A phenylalanine on a strand of the target, a MaoC family dehydratase, lay where a helix and a strand of an 88-residue minibinder met its surface. All structures and outcomes here were computed, and no experiment checked whether binding moved in the predicted direction.

Target sequence: MRLEDIEIGDVAVLGTHTFTEAEIIRFATAFDPQLFHTDPHAAVQSHFGALCASGWHTCCIWMRLTVDYSRARDTLAGISPGLRAIRWLKPVYAGDTLAYFNEVSAKRILRSRPGWGIIETRSTATNQHGELVFEMEGAVMVPAGG

Starting binder: GYAESLAKDRMQVMYLAVIGLNEFKRKNAAFRSIKDFKIKATLVDNNPDNRLFRIRAEFIEKDKVTKVLVVMVTKFGVLSIKERPVGQ

That phenylalanine, target Phe101, was covered by binder Met14 and Val18 from the first helix and Ile39 from the first strand. On the same helix, Tyr15 lay against target Ala99 and Thr126 to Gln128. Binder Arg10, Asp36 and Lys38 formed salt bridges with target Glu103, Arg73 and Asp10, respectively. Each design below was built on and compared with the best one so far, called the reference.

## Design 1: Arg10Gln and Lys38Glu

Arg10Gln in the first helix, together with Lys38Glu in the first strand, was computed to be unfavorable, so the starting binder remained the reference. The replacements removed the positive partners of target Glu103 and Asp10, and Glu38 put a negative charge where the aspartate could repel it. Poorer charge matching is a plausible cause, but no reliable bound structure emerged, and the two effects could not be separated.

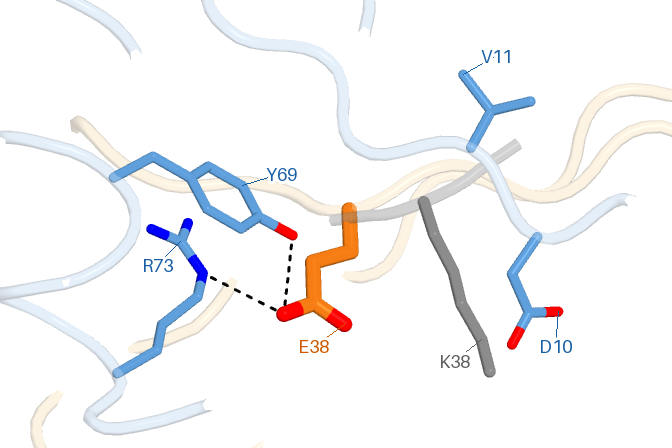
Lys38Glu is shown with the old side chain in gray, the new one in orange, and target Asp10, Val11, Tyr69 and Arg73 in blue. Each close-up shows one of several predicted models, with close polar atoms joined by dashes; the discussion ignores those that don't recur across predictions.

## Design 2: Lys38Arg

Lys38Arg alone was predicted to be tolerated, with no gain, and was not kept. The lysine had packed against target Asp10 and paired with its charge, whereas the arginine only grazed Asp10 to Val13 and Tyr69. Binder Lys35 also lost its contact with target Ala72. The salt bridge therefore seemed dispensable, at least while position 38 stayed positive.

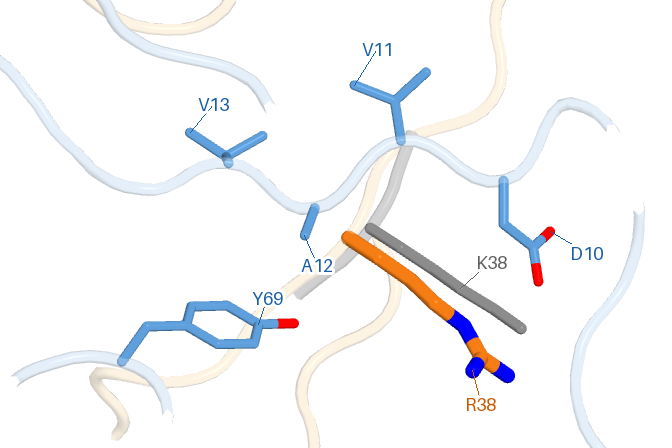
Lys38Arg is drawn beside target Asp10 to Val13 and Tyr69.

## Design 3: Arg10Ile and Ile39Val

The combination of Arg10Ile and Ile39Val came out behind in the prediction and was dropped. In the reference, strand residue Ile39 made a backbone hydrogen bond with target Val11 while its side chain rested on Val11, Val13 and Phe101. Valine offers that patch one carbon fewer, and isoleucine at position 10 cannot form a salt bridge with target Glu103. Either could have contributed, but the binder's placement was too uncertain to read new contacts.

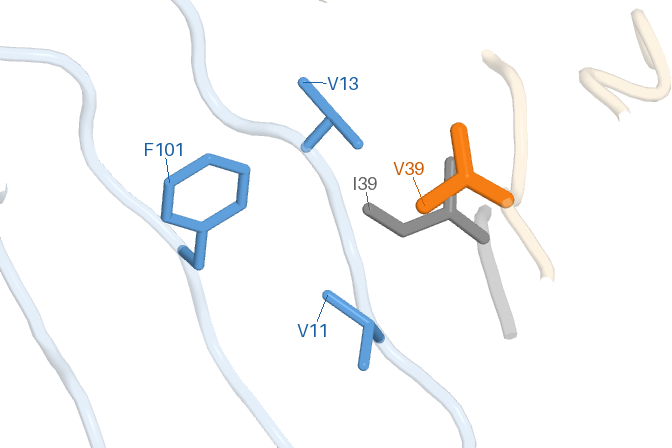
Ile39Val appears with target Val11, Val13 and Phe101.

## Design 4: Phe37Tyr

With Phe37Tyr in the first strand, the binder was predicted to bind more tightly, and it became the reference. Both rings lay against target Val13, so the contacts did not explain the gain. Tyrosine preserves aromatic packing and adds a hydroxyl, which might suit a partly exposed position.

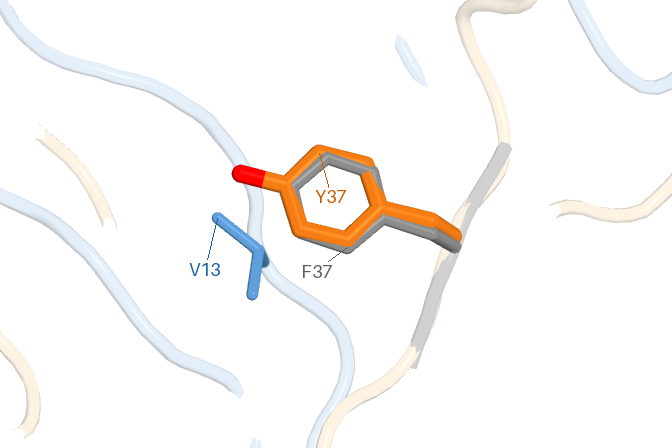
Phe37Tyr is shown next to target Val13.

## Design 5: Lys35Phe

Lys35Phe, in the loop before the first strand, left the modelled interaction about as strong as before and was not adopted. In the current reference the lysine only brushed target Ala72, while the phenylalanine settled against it. Alanine offers little surface to bury, which may be why closer contact brought no clear benefit.

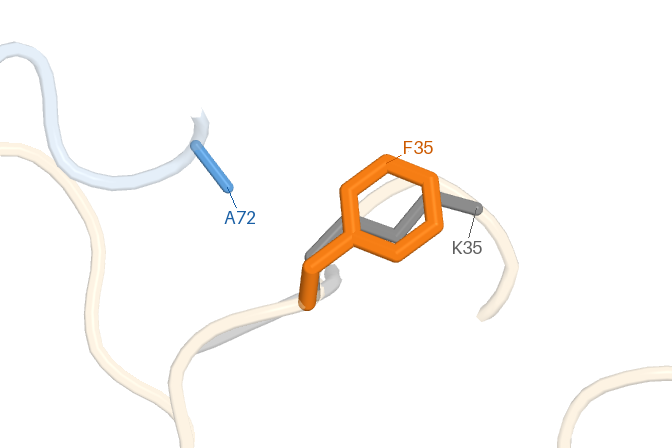
Lys35Phe is drawn with target Ala72.

## Design 6: Met14Arg

The helix replacement Met14Arg was predicted to be advantageous and was carried forward. Like the methionine, the arginine lay on target Phe101. Elsewhere, binder Tyr15 gained contact with target Leu98, and binder Asn22 formed a hydrogen bond to target Thr16.

Arginine's long side chain can cover a ring, and its charge can interact favorably with an aromatic face or a nearby acid such as target Glu103. No salt bridge from Arg14 was seen, however, and the gain may also have come from a small resettling of the helix.

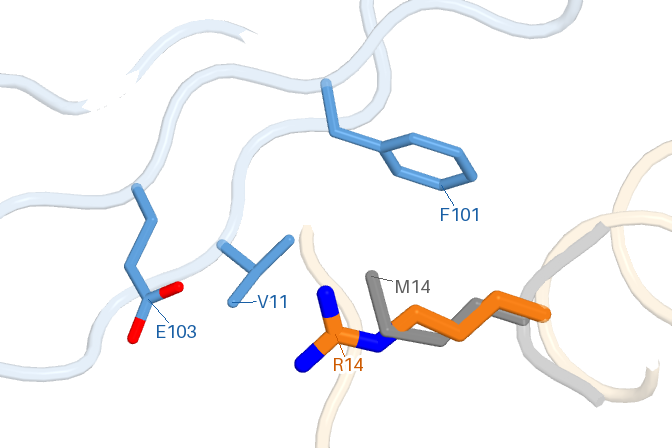
Met14Arg appears among target Val11, Phe101 and Glu103.

## Design 7: Gln12His and Tyr15Phe

The modelled interaction got stronger with Gln12His and Tyr15Phe, and both helix replacements entered the reference. Gln12 had touched target Gly130, and His12 extended that loop contact to His129. Phe15 gave up the tyrosine's hydrogen bond to the backbone of target Thr97 but kept its packing against Thr97 to Ala99 and Thr126 to Gln128. Binder Lys38 also regained packing against target Asp10.

The hydroxyl at position 15 was apparently not required, perhaps because its hydrogen bond did little more than replace one with water. Since the replacements came together, neither could be given the credit.

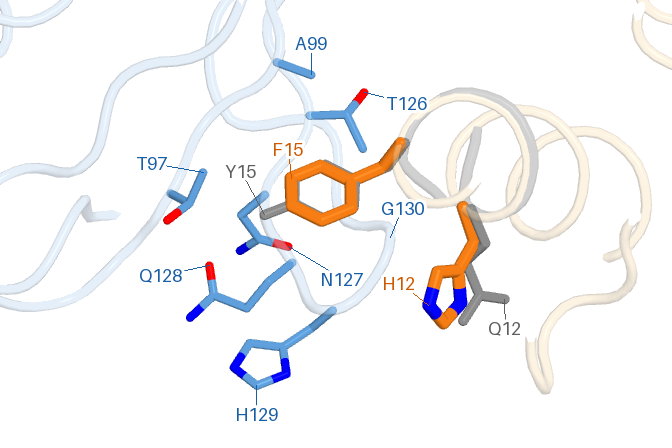
Tyr15Phe and Gln12His are shown with target Thr97, Ala99 and Thr126 to Gly130.

## Design 8: Val18Ser

Val18Ser, also in the first helix, was predicted to be severely damaging, and valine stayed. It had fitted against target Val13 and Phe101, whereas serine made only glancing contact with these and with Thr16 and Ala99. A small polar side chain probably left the hydrophobic center underfilled and placed a hydroxyl where it had no good partner.

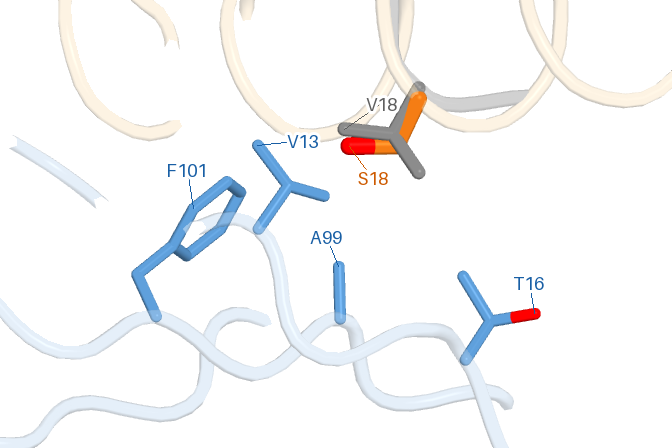
Val18Ser is drawn with target Val13, Thr16, Ala99 and Phe101.

## Design 9: Phe15Leu

The binder carrying Phe15Leu was predicted to bind far more weakly and was discarded. The ring had reached from the helix across target Thr97 to Ala99 and Thr126 to Gln128. With leucine, no dependable arrangement of the complex was obtained. Leucine is hydrophobic too, so the likely inference is that this surface needed the reach and flat face shared by phenylalanine and tyrosine.

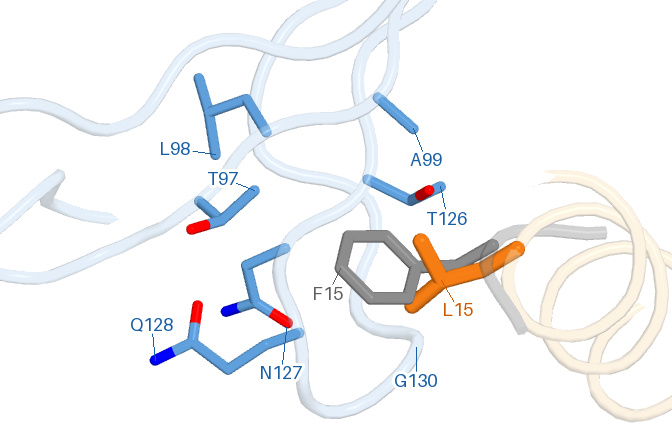
Phe15Leu appears beside target Thr97 to Ala99, Thr126 to Gln128 and Gly130.

## Design 10: Asp36Ala and Ile60Phe

Asp36Ala in the first strand and Ile60Phe in the second came out ahead in the prediction, giving a new reference. Asp36 had touched target Tyr69 and Arg73, with a hydrogen bond to the former and a salt bridge to the latter. Alanine lost those polar bonds but nestled against Tyr69, Ala72 and Arg73. Phe60 lay on Arg73, where Ile60 had made no lasting contact.

Nearby, binder Lys62 gained a backbone hydrogen bond to target Arg73 and contact with Asp74, while binder Lys35 left target Ala72. Packing around this target helix may have been worth more than the polar bonds, although neither replacement was tested alone.

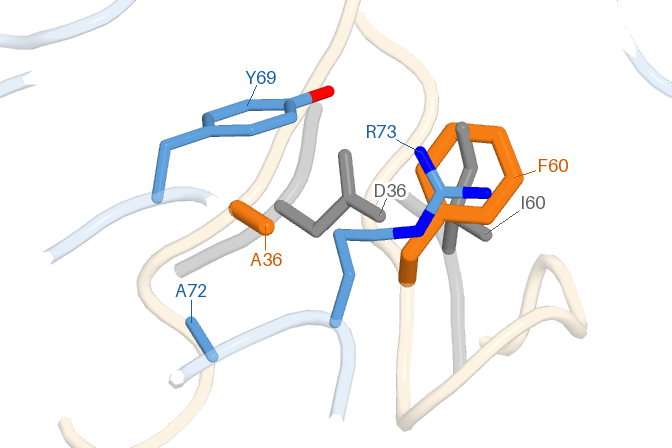
Asp36Ala and Ile60Phe are shown with target Tyr69, Ala72 and Arg73.

## Design 11: His12Leu

His12Leu was computed to be roughly neutral, so the helix kept its histidine. Leucine held the contact with target Gly130 and lost the one with His129. This suggested that reaching His129 mattered little and that position 12 could accept quite different side chains.

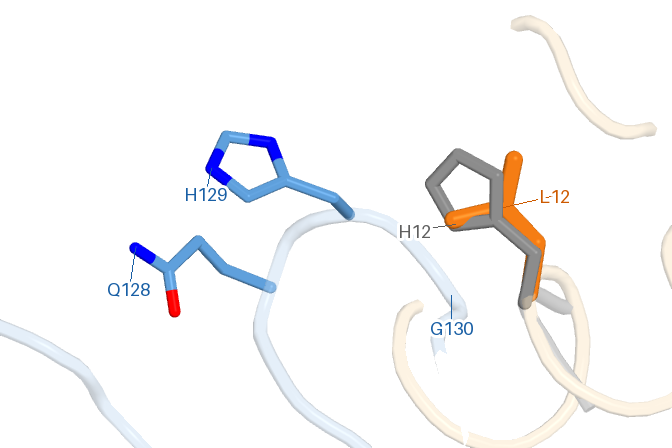
His12Leu is drawn near target Gln128, His129 and Gly130.

## Design 12: Gly1Ser

At the binder's N-terminus, Gly1Ser made no clear difference to predicted binding and was not retained. Neither residue engaged the target consistently. Binder Phe15 lost its contact with target Leu98, apparently a minor part of that ring's footprint.

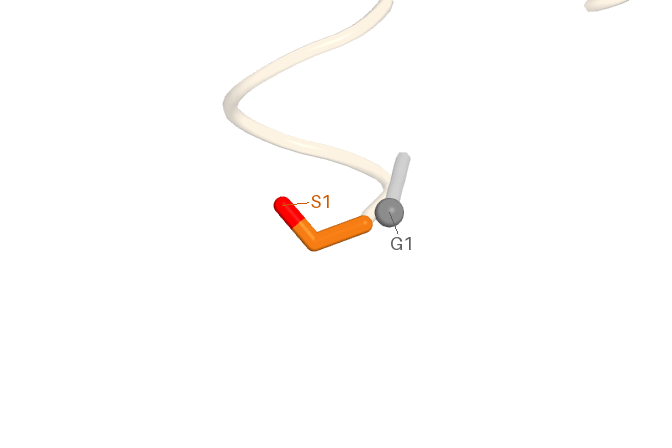
Gly1Ser is shown with no target residue close enough to be drawn.

## Design 13: Tyr2Asp and Asp63Gly

Tyr2Asp at the start of the first helix and Asp63Gly in a loop came out level with the reference in the prediction, and neither was kept. Position 2 had no persistent target contact in either form, and both residues at position 63 only skimmed target Arg73. Binder Lys38 lost packing against target Val11, and binder Lys62 lost its hydrogen bond to Arg73 and its packing against Asp74. Those contacts were probably worth little, unless something else offset their loss.

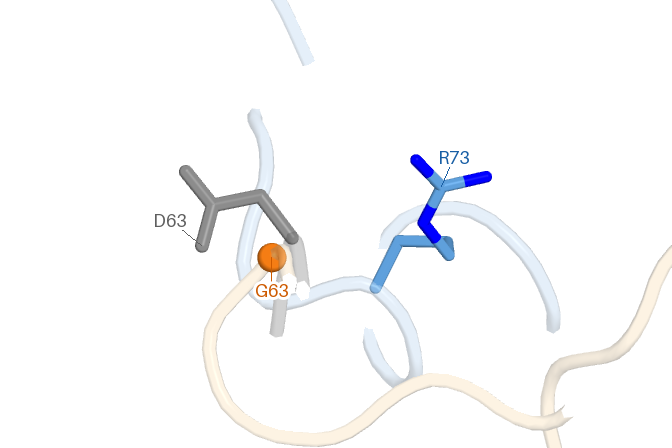
Asp63Gly appears with target Arg73.

## Design 14: Ile39Trp and Phe60Asp

The modelled interaction got much weaker with the strand replacements Ile39Trp and Phe60Asp, and the reference stood. Trp39 retained the backbone hydrogen bond to target Val11 and still touched Val11, Val13 and Phe101. Asp60 exchanged packing on target Arg73 for a salt bridge. Binder Lys40 and Asp63 gained salt bridges to target Asp10 and Arg73, respectively, and binder Tyr37 gained a backbone hydrogen bond to target Tyr69.

Against that, binder Met11 came away from target Leu132, Asn22 from target Thr16, and Lys38 from target Val11. The bulky tryptophan may have shifted the binder, or losing the ring at position 60 may have been costly. Whatever the cause, the added polar bonds did not compensate.

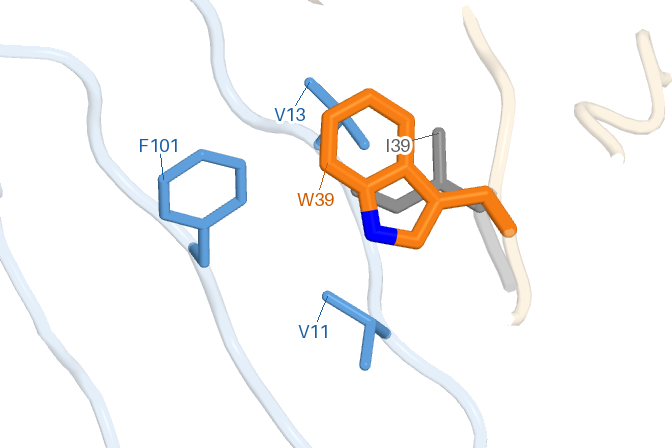
Ile39Trp is drawn against target Val11, Val13 and Phe101.

## Design 15: Asn22Asp and Glu61Gln

Asn22Asp in the first helix and Glu61Gln in the second strand were predicted to be tolerated, without displacing the reference. The hydrogen bond from position 22 to target Thr16 faded to a slight touch, and position 61 made no stable contact either way. Binder Lys38 lost packing against target Asp10 and Val11, while binder Asp63 gained a salt bridge to target Arg73. These changes may have been small or may have cancelled.

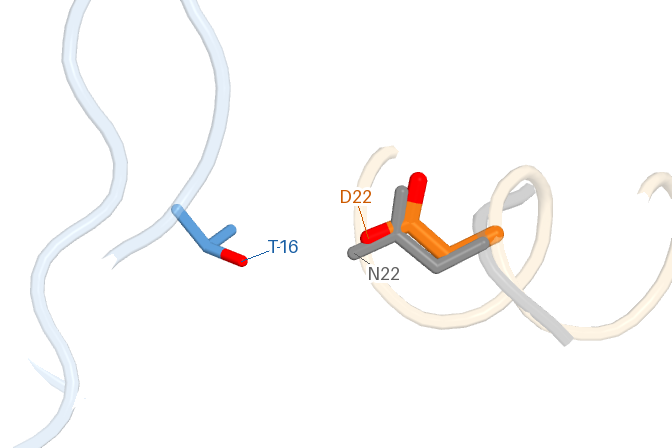
Asn22Asp is shown beside target Thr16.

## Design 16: Lys62Asn

Predicted binding was essentially unchanged by the loop replacement Lys62Asn, which was not adopted. Lysine had made a backbone hydrogen bond to target Arg73, along with packing and a salt bridge to Asp74, and asparagine maintained none of these. Binder Asn22 also lost its bond to target Thr16, while binder Asp63 paired with Arg73. The loop seemed able to trade one polar contact for another at little cost.

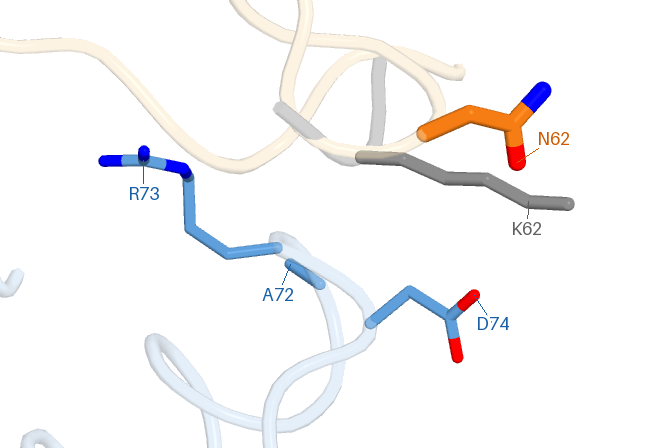
Lys62Asn appears with target Ala72, Arg73 and Asp74.

## The final binder and what the target favored

The best binder overall was design 10, which carried Gln12His, Met14Arg, Tyr15Phe, Asp36Ala, Phe37Tyr and Ile60Phe. It came out far ahead of the starting binder in the prediction, and its interface was modelled with confidence.

Final binder: GYAESLAKDRMHVRFLAVIGLNEFKRKNAAFRSIKAYKIKATLVDNNPDNRLFRIRAEFFEKDKVTKVLVVMVTKFGVLSIKERPVGQ

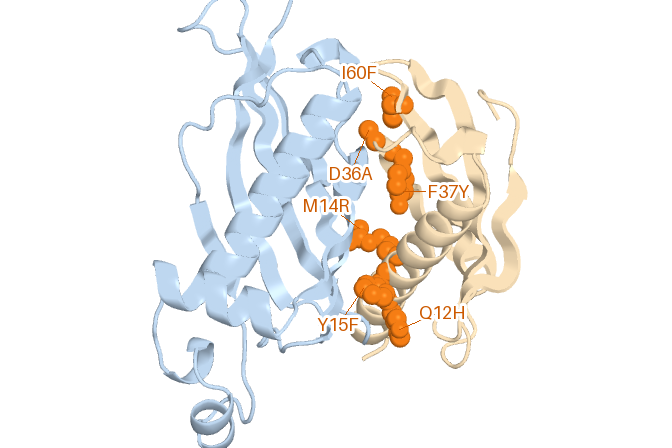
The whole final complex is shown with the target in pale blue, the binder in pale orange, and side chains that differ from the start as orange spheres.

The predictions favored a close hydrophobic fit over target Val11, Val13 and Phe101, supplied by binder Val18 and Ile39, with arginine preferred to methionine at position 14. They also favored an aromatic ring at binder position 15, spanning the target segments around Ala99 and Thr126. Along the first strand, tyrosine was preferred to phenylalanine at position 37, and in the final complex the backbones of Tyr37 and Ile39 paired with target Val13 and Val11. Around target Arg73, the favored combination was a small residue at binder position 36 and an aromatic one at 60.

The predictions argued most strongly against serine at binder position 18, leucine at 15, and tryptophan at 39 combined with aspartate at 60. Both designs that replaced binder Arg10 also fell behind, although each carried another replacement (Lys38Glu or Ile39Val) and the Arg10 salt bridge was absent from the final interface. Binder positions 1, 2, 12, 22, 35 and 61 to 63 tolerated the replacements tried, as did position 38 when it stayed positive. Overall, the predictions favored preserving the shape of the central packing over adding polar bonds at the rim.